# Reshaping a minibinder against an anti-sigma factor antagonist

Our target is an anti-sigma factor antagonist from Micromonosporaceae: MNVSRHDDGAGAVRLALAGELELSTVDQLREHVTREFGTVQRPQQLVIDMAAVTFCDSTGLAALIDARATAADHHADFSVINPSRMTRTIMQVTGLLELLTGADEPCPL

Our starting design is a 64-residue minibinder: MSESEREMIKKILRRFLIRIKEMKEILNERLKERVGDEERAEKIREKIRIYERVERNIEKVLSS

Computed backbone of the complex, before any changes:
Amino acid sequence: MNVSRHDDGAGAVRLALAGELELSTVDQLREHVTREFGTVQRPQQLVIDMAAVTFCDSTGLAALIDARATAADHHADFSVINPSRMTRTIMQVTGLLELLTGADEPCPL
Amino acid sequence: MSESEREMIKKILRRFLIRIKEMKEILNERLKERVGDEERAEKIREKIRIYERVERNIEKVLSS
């Protein structure tokens, strides 16, 4: 998995994930999130961009929940953007969609 | 949504139920370590409540 950091201005940091978000790769996300909030100039908003994520399992979802909790601990806004259709459906049916993305749409299942 | 996608989603959800039970055990052990630190304990409890809600939602989907 690859993590690319983008400074989107106004205190917004975007971590663009590429590849699979699962047991062997989630520590890369956790390390990047920890680093962002360990700096003197911490972000006011953390965005996880999943546009290039090809697979996300239950371990990946847990890592996103942890990232949200870390952002909340530092009083930063948190969102996930561009989840795949399958990942978005899993978020919807589990009740995580609003929590992670801020969107609230009816479950298609 | 294709039938194969629906089956893949259900497979992920079943694995998530197993993972949630493991995560709640870990979080409850961390909660014991936070005796006397109520602010951190409440953050751990909030995460447990998220997983409990996710668990209930998954059970509804798999039972329908």
């Amino acid at each position: 998995m690859n993590v690319s950091r983008h400074d989107d201005g106004a205190g917004a940091v975007r971590l663009a994930l590429a590849g699979e978000l699962e047991l062997s790769t989630v520590d890369q996300l956790r390390e990047h999130v920890t680093r962002e909030f360990g700096t003197v100039q911490r972000p006011q908003q953390l965005v996880i961009d999943m546009a290039a994520v090809t697979f996300c399992d239950s371990t990946g979802l847990a890592a996103l929940i942890d990232a949200r909790a870390t952002a909340a601990d530092h009083h930063a806004d948190f969102s996930v953007i561009n989840p795949s259709r399958m990942t978005r459906t899993i978020m919807q049916v589990t009740g995580l969609l609003e929590l992670l993305t801020g969107a609230d749409e009816p479950c298609p299942l | 949504m294709s039938e194969s996608e629906r089956e893949m989603i259900k497979k992920i959800l079943r694995r998530f139920l197993i993972r949630i039970k493991e995560m709640k055990e870990i979080l409850n052990e961390r909660l014991k370590e936070r005796v006397g630190d109520e602010e951190r304990a409440e953050k751990i409890r909030e995460k447990i409540r998220i997983y409990e809600r996710v668990e209930r939602n998954i059970e509804k989907v798999l039972s329908s």

Everything we say about structure and binding is predicted by computer, and none of it is measured.

The site is a largely helical, hydrophobic patch. The binder's first helix lays Ile9, Ile12, Leu13 and Phe16 across target Met86, Ile90, Val93, Thr94 and Leu96. Its second helix brings Ile50, Tyr51 and Val54 against target Leu99, Ile65 and Leu96, respectively. At the edges, binder Glu5, Lys43 and Lys47 form salt bridges with target Arg85, Asp73 and Asp66. Every replacement is made in the binder, on the best design so far.

## Arg6→His and Leu13→Val

Predicted binding after Arg6→His and Leu13→Val: reduced. Position 6 has no lasting contact either way. Leu13 rests against target Val93, whereas the shorter valine only grazes target Thr94. That lost fit is the likelier cause, and we keep the starting design.

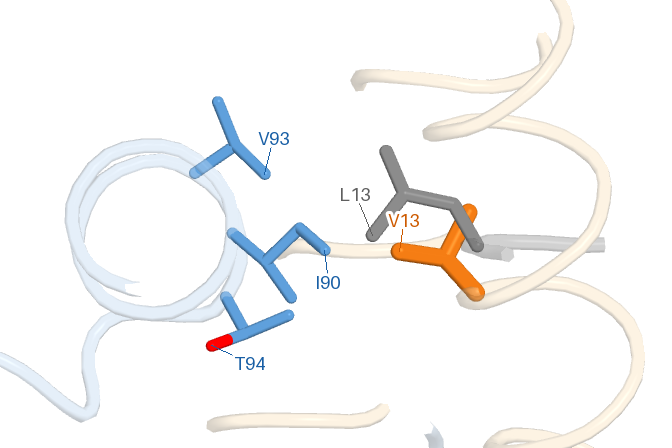
Leu13→Val beside target Ile90, Val93 and Thr94, with the old side chain gray, the new one orange and the target's residues blue. Throughout, dashed lines are the polar contacts of just the one model drawn; the text goes by what most predictions agree on, which may be fewer bonds.

## Met1→Asp and Arg6→Trp

Next we make Met1→Asp and Arg6→Trp. The predicted outcome for binding is no change. Met1 only brushes target Arg85 and Thr89, and neither new residue settles on the target, so little seems to be at stake. Neither is kept.

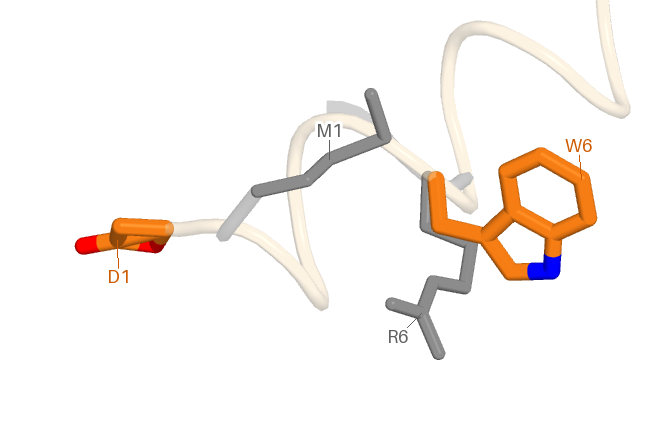
Met1→Asp and Arg6→Trp, with the old binder laid onto the new pose and no target residue near enough to draw.

## Tyr51→Pro and Val54→Asp

The Tyr51→Pro, Val54→Asp variant is set against the best design so far, and its predicted binding is far inferior. Tyr51 normally meets target Ile65, and Val54 meets target Thr94 and Leu96; the variant cannot be placed reliably at all. Proline disrupts helices and burying a charge is costly, so either could be responsible. We discard both.

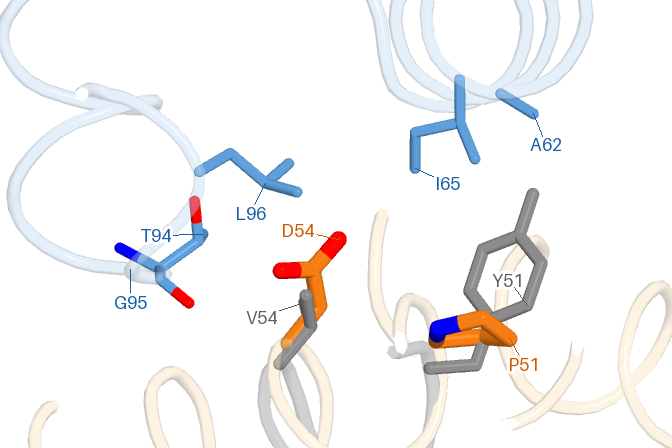
Val54→Asp and Tyr51→Pro, laid onto the earlier design's pose, near target Ile65, Thr94 and Leu96.

## Leu13→Phe and Arg53→Thr

Predicted binding after Leu13→Phe and Arg53→Thr: sharply reduced. Thr53, like the arginine, hardly reaches the target. Phe13 spreads from target Val93 onto Ile90 and Thr94, and binder Ile50 and Val61 gain contacts. But binder Ile9 loses target Ile90, and Phe16 loses target Thr94 and Leu96. The larger ring may be displacing its neighbors, and the pair is dropped.

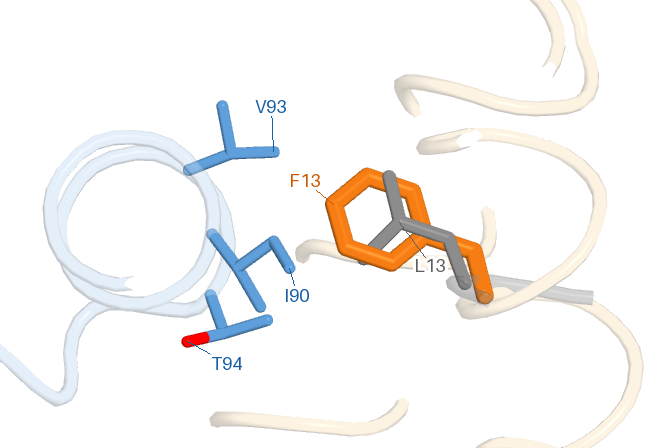
Leu13→Phe with target Ile90, Val93 and Thr94.

## Arg6→Pro and Ile12→Leu

Now we make Arg6→Pro and Ile12→Leu. The predicted outcome for binding is a decline. Leu12 keeps isoleucine's contact with target Ile90, and position 6 stays off the target, but binder Glu5 slips from target Met86. Proline may be distorting the start of the helix, though we cannot clear the leucine. Neither stays.

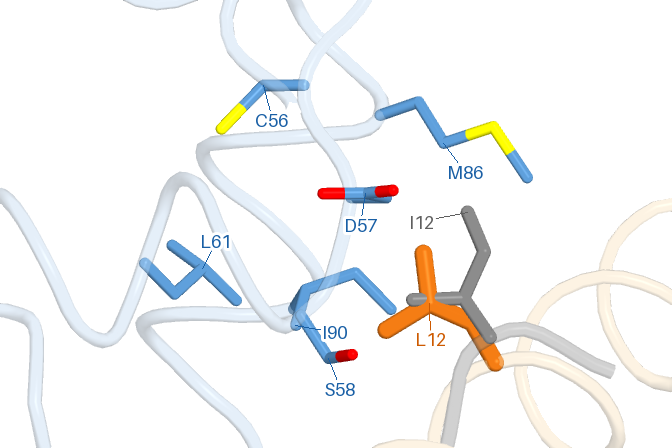
Ile12→Leu among target Asp57, Met86 and Ile90.

## Arg6→Ile and Arg53→Met

Set against the best design so far, the Arg6→Ile, Arg53→Met variant has superior predicted binding. Arg53 only skims target Thr94, Gly95 and Leu99, while Met53 settles onto Gly95. Glycine leaves backbone exposed, which a flexible, nonpolar side chain can plausibly cover. Ile6 makes no lasting contact, but we cannot separate the two effects. Both are carried forward.

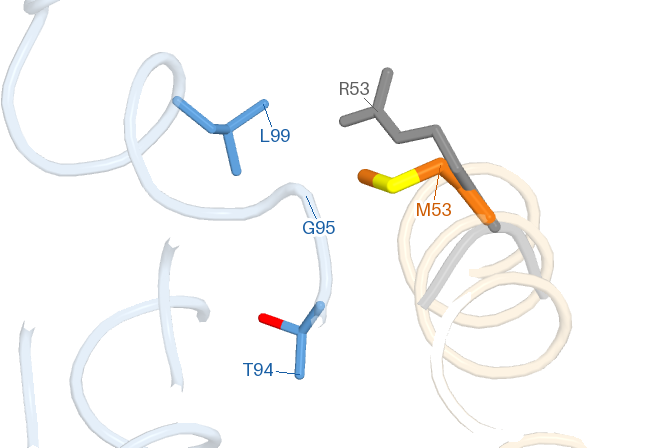
Arg53→Met near target Thr94, Gly95 and Leu99.

## Met1→Phe and Arg15→Asp

Predicted binding after Met1→Phe and Arg15→Asp: unchanged. Met1 here lies on target Thr89, and phenylalanine adds target Arg85 and Met86. Meanwhile binder Glu5 loses its salt bridge and Ile9 leaves target Thr89, perhaps cancelling the gain. Position 15 just grazes target Ser58 with either charge. We keep neither.

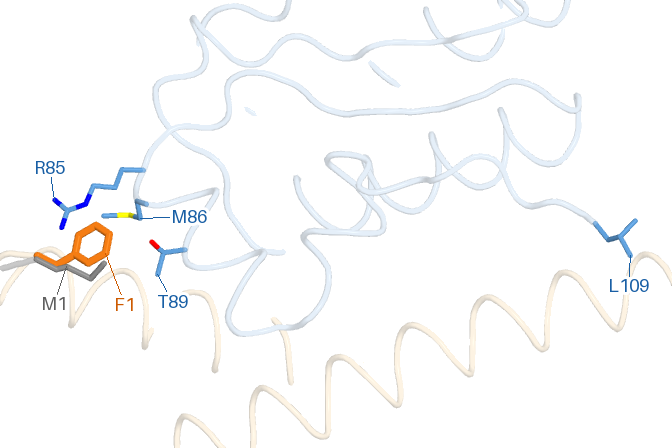
Met1→Phe beside target Arg85, Met86 and Thr89.

## Arg19→Leu and Tyr51→Asn

This round makes Arg19→Leu and Tyr51→Asn. The predicted outcome for binding is no change. Leucine gives up arginine's hydrogen bonds to target Ser58 and Thr59, and asparagine loses tyrosine's contact with target Ile65. Binder Lys43 also stops nestling against target Asp73, and the Lys47 salt bridge goes. The contacts don't explain why this is tolerated, and the pair is set aside.

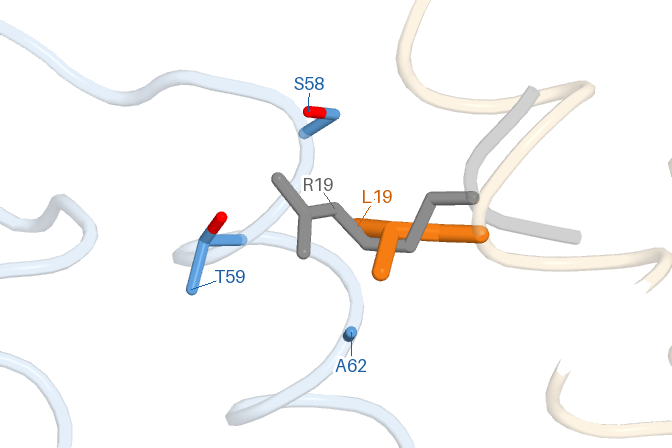
Arg19→Leu near target Ser58, Thr59 and Ala62.

## Arg15→Asp and Arg19→Leu

The Arg15→Asp, Arg19→Leu variant meets the best design so far, and its predicted binding is superior. Leu19 sits against target Ser58 in place of arginine's hydrogen bonds, while Asp15 still only grazes that serine. Exposed hydrogen bonds compete with water, so nonpolar contact may serve as well here. Each replacement made no difference with another partner, however, so neither earns the credit alone. Both are carried forward.

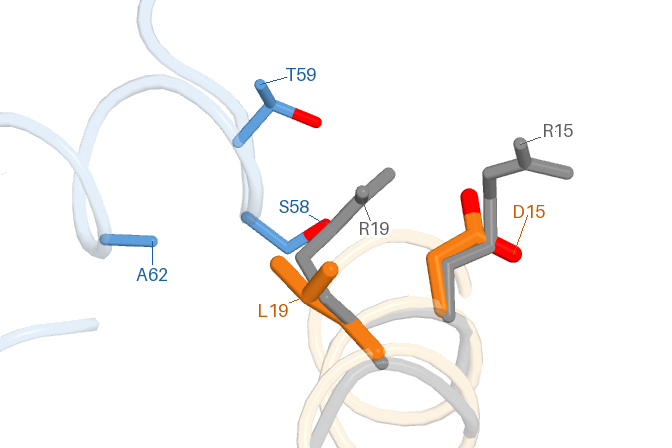
Arg19→Leu and Arg15→Asp with target Ser58, Thr59 and Ala62.

## Met23→Ile and Lys47→Leu

Predicted binding after Met23→Ile and Lys47→Leu: unchanged. Ile23 comes just within reach of target Ala62. Leu47 trades the salt bridge with target Asp66 for a glancing touch on target Ile65, and binder Phe16 loses target Thr94. The bridge appears dispensable, but neither replacement is kept.

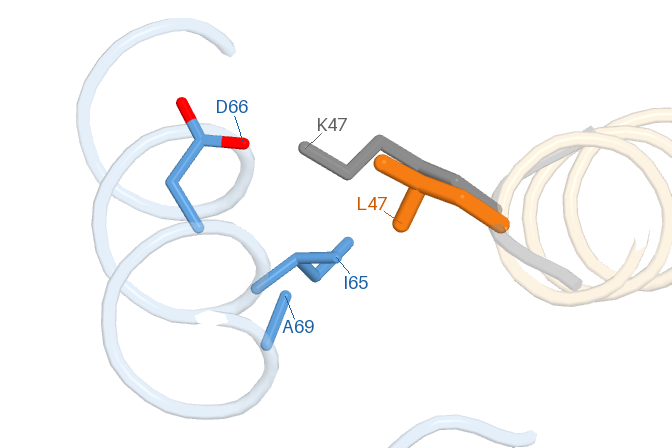
Lys47→Leu beside target Ile65, Asp66 and Ala69.

## Met1→Phe and Lys47→Leu

We now combine Met1→Phe and Lys47→Leu. The predicted outcome for binding is no change. Met1 is off the target in this design, whereas Phe1 covers target Arg85, Met86 and Thr89. Binder Met8 and Ile9 lose Met86 and Thr89 in exchange, and the bridge to target Asp66 goes again. We move on without either.

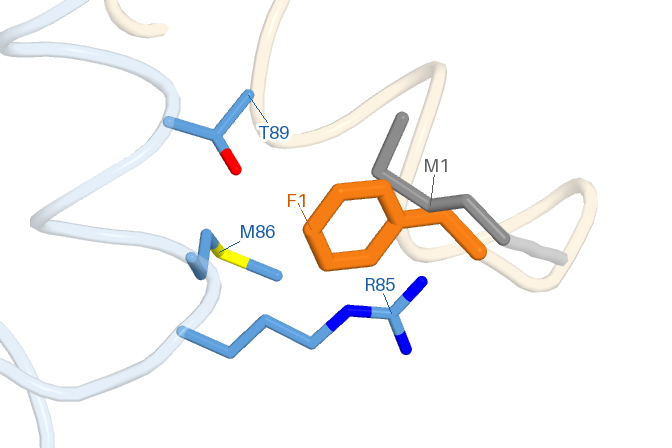
Met1→Phe against target Arg85, Met86 and Thr89.

## Met1→Phe and Met23→Ile

Compared with the best design so far, the Met1→Phe, Met23→Ile variant is indistinguishable in predicted binding. Phe1 takes the same patch, binder Ile9 leaves target Thr89, and binder Met8 shifts from target Met86 to Phe55. Ile23 merely brushes target Ala62. Contact seems to be redistributed, and neither is adopted.

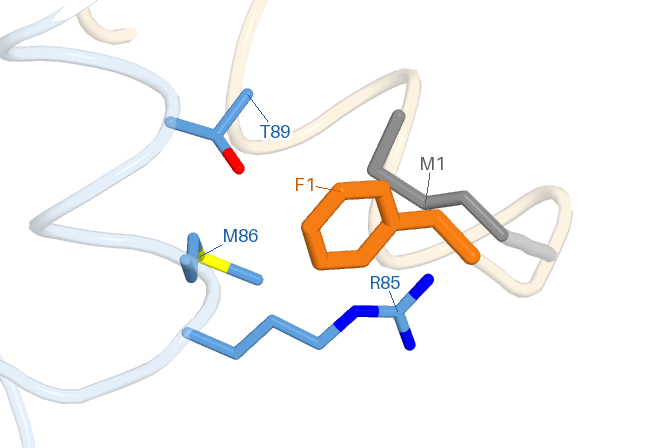
Met1→Phe near target Arg85, Met86 and Thr89.

## Leu19→Tyr and Val61→Thr

Predicted binding after Leu19→Tyr and Val61→Thr: unchanged. Tyrosine leans on target Ala62 where leucine meets target Ser58, suggesting room for different shapes at this edge. Thr61, like valine, hardly touches target Val93. We keep neither.

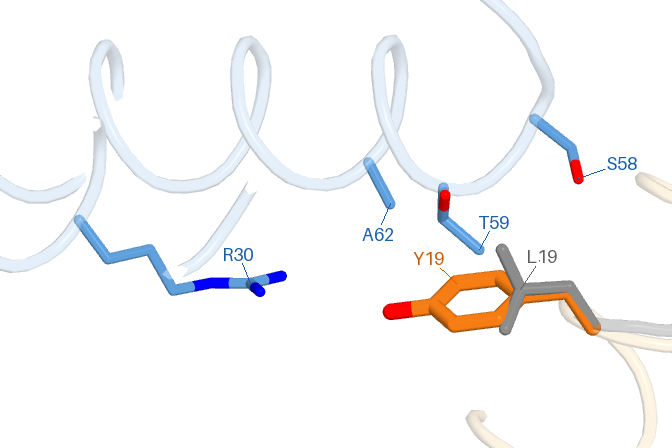
Leu19→Tyr with target Ser58, Thr59 and Ala62.

## Met1→Phe and Val61→Ala

Here the replacements are Met1→Phe and Val61→Ala. The predicted outcome for binding is no change. Phe1 again gains its patch as binder Ile9 loses target Thr89 and Met8 moves to target Phe55. Shrinking position 61 preserves its faint touch on target Val93, so there is probably little to lose. Neither is retained.

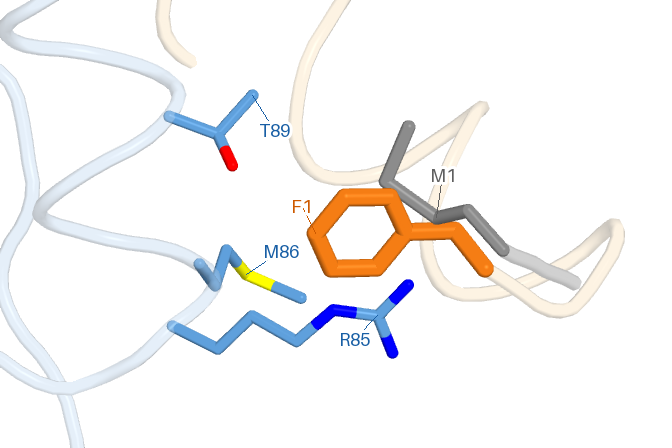
Met1→Phe alongside target Arg85, Met86 and Thr89.

## Met1→Phe and Arg34→Lys

The Met1→Phe, Arg34→Lys variant is set against the best design so far, and predicted binding is indistinguishable. Position 34 keeps its charge and stays off the target. That gives us a fairly clean view of Phe1, whose new contacts again come at the expense of binder Ile9 on target Thr89. Both are left behind.

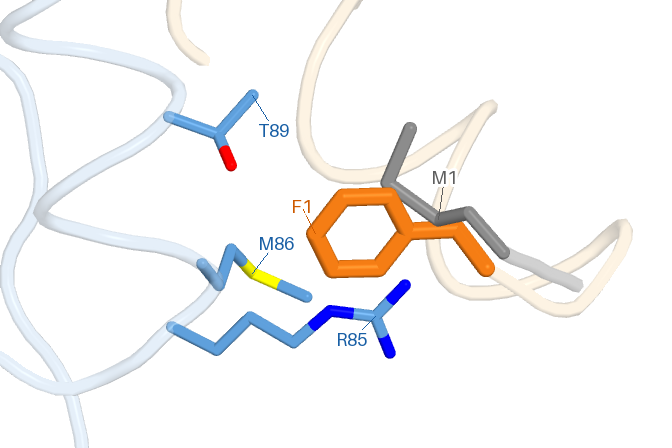
Met1→Phe next to target Arg85, Met86 and Thr89.

## Met1→Phe and Arg40→Ala

Predicted binding after Met1→Phe and Arg40→Ala: unchanged. Alanine removes arginine's fleeting contact with target Asp73, apparently too weak to matter, and Phe1 repeats its trade with binder Ile9. Neither is kept.

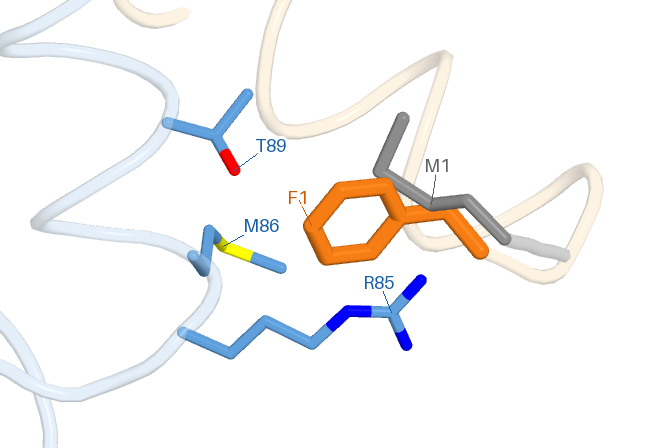
Met1→Phe with target Arg85, Met86 and Thr89.

## Leu13→Tyr and Ile50→Trp

We make Leu13→Tyr and Ile50→Trp. The predicted outcome for binding is a steep decline. Leu13 and Ile50 normally fit against target Val93 and Leu99, and with bulky rings in their place no trustworthy pose emerges. Crowding at either site is plausible, and would echo the Leu13→Phe variant. We discard both.

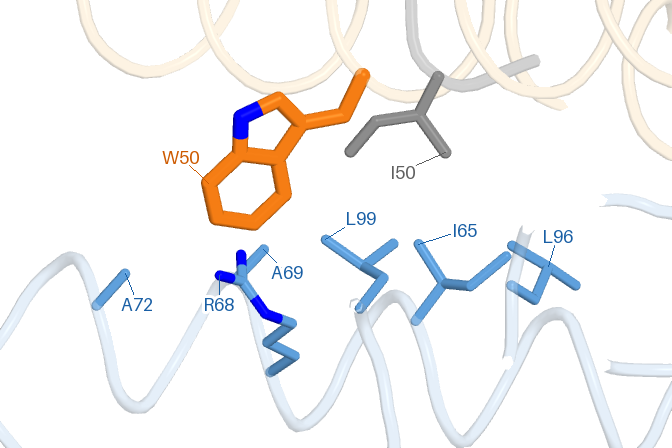
Ile50→Trp among target Ile65, Arg68, Leu96 and Leu99.

## Lys47→Ala and Ile58→Ala

Against the best design so far, the Lys47→Ala, Ile58→Ala variant shows indistinguishable predicted binding. Lys47's bridge to target Asp66 disappears, and binder positions 58 and 16 both lose target Thr94. Binder Val61 closes onto target Val93, which may partly compensate. Neither alanine is adopted.

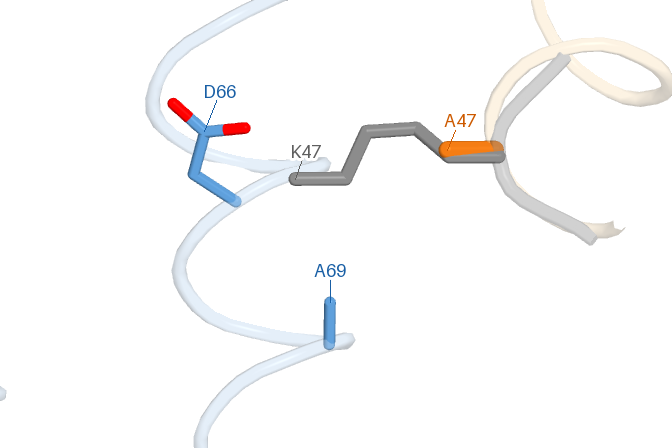
Lys47→Ala beside target Asp66 and Ala69.

## The resulting design and the target's preferences

The best design overall carries Arg6→Ile, Arg15→Asp, Arg19→Leu and Arg53→Met. It has a confidently modelled interface and is predicted to bind better than the start.

Its sequence is: MSESEIEMIKKILRDFLILIKEMKEILNERLKERVGDEERAEKIREKIRIYEMVERNIEKVLSS

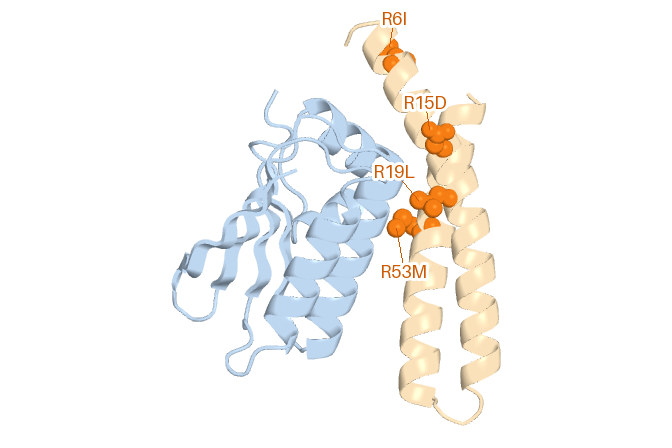
The final complex, with the target pale blue, the binder pale orange and the side chains that differ from the start as orange spheres.

The predictions favor a closely fitted hydrophobic center: binder Leu13 on target Val93, Ile12 on Ile90, Ile50 on Leu99, and Val54 on Thr94 and Leu96. Binder Ile9 and Phe16 complete that surface, and Asn57 hydrogen-bonds to the backbone of target Thr94, though these three are never replaced.

At the rim, the predictions favor nonpolar Met53 over target Gly95, paired with Ile6, and Leu19 against target Ser58, paired with Asp15. The Lys47 salt bridge looks optional, positions 58 and 61 accept alanine, and phenylalanine at position 1 brings no predicted gain.

Because replacements come in pairs, the warnings are inferences. The predictions argue against shrinking or enlarging Leu13, a bulky ring at position 50, a charge at position 54, and proline within either helix.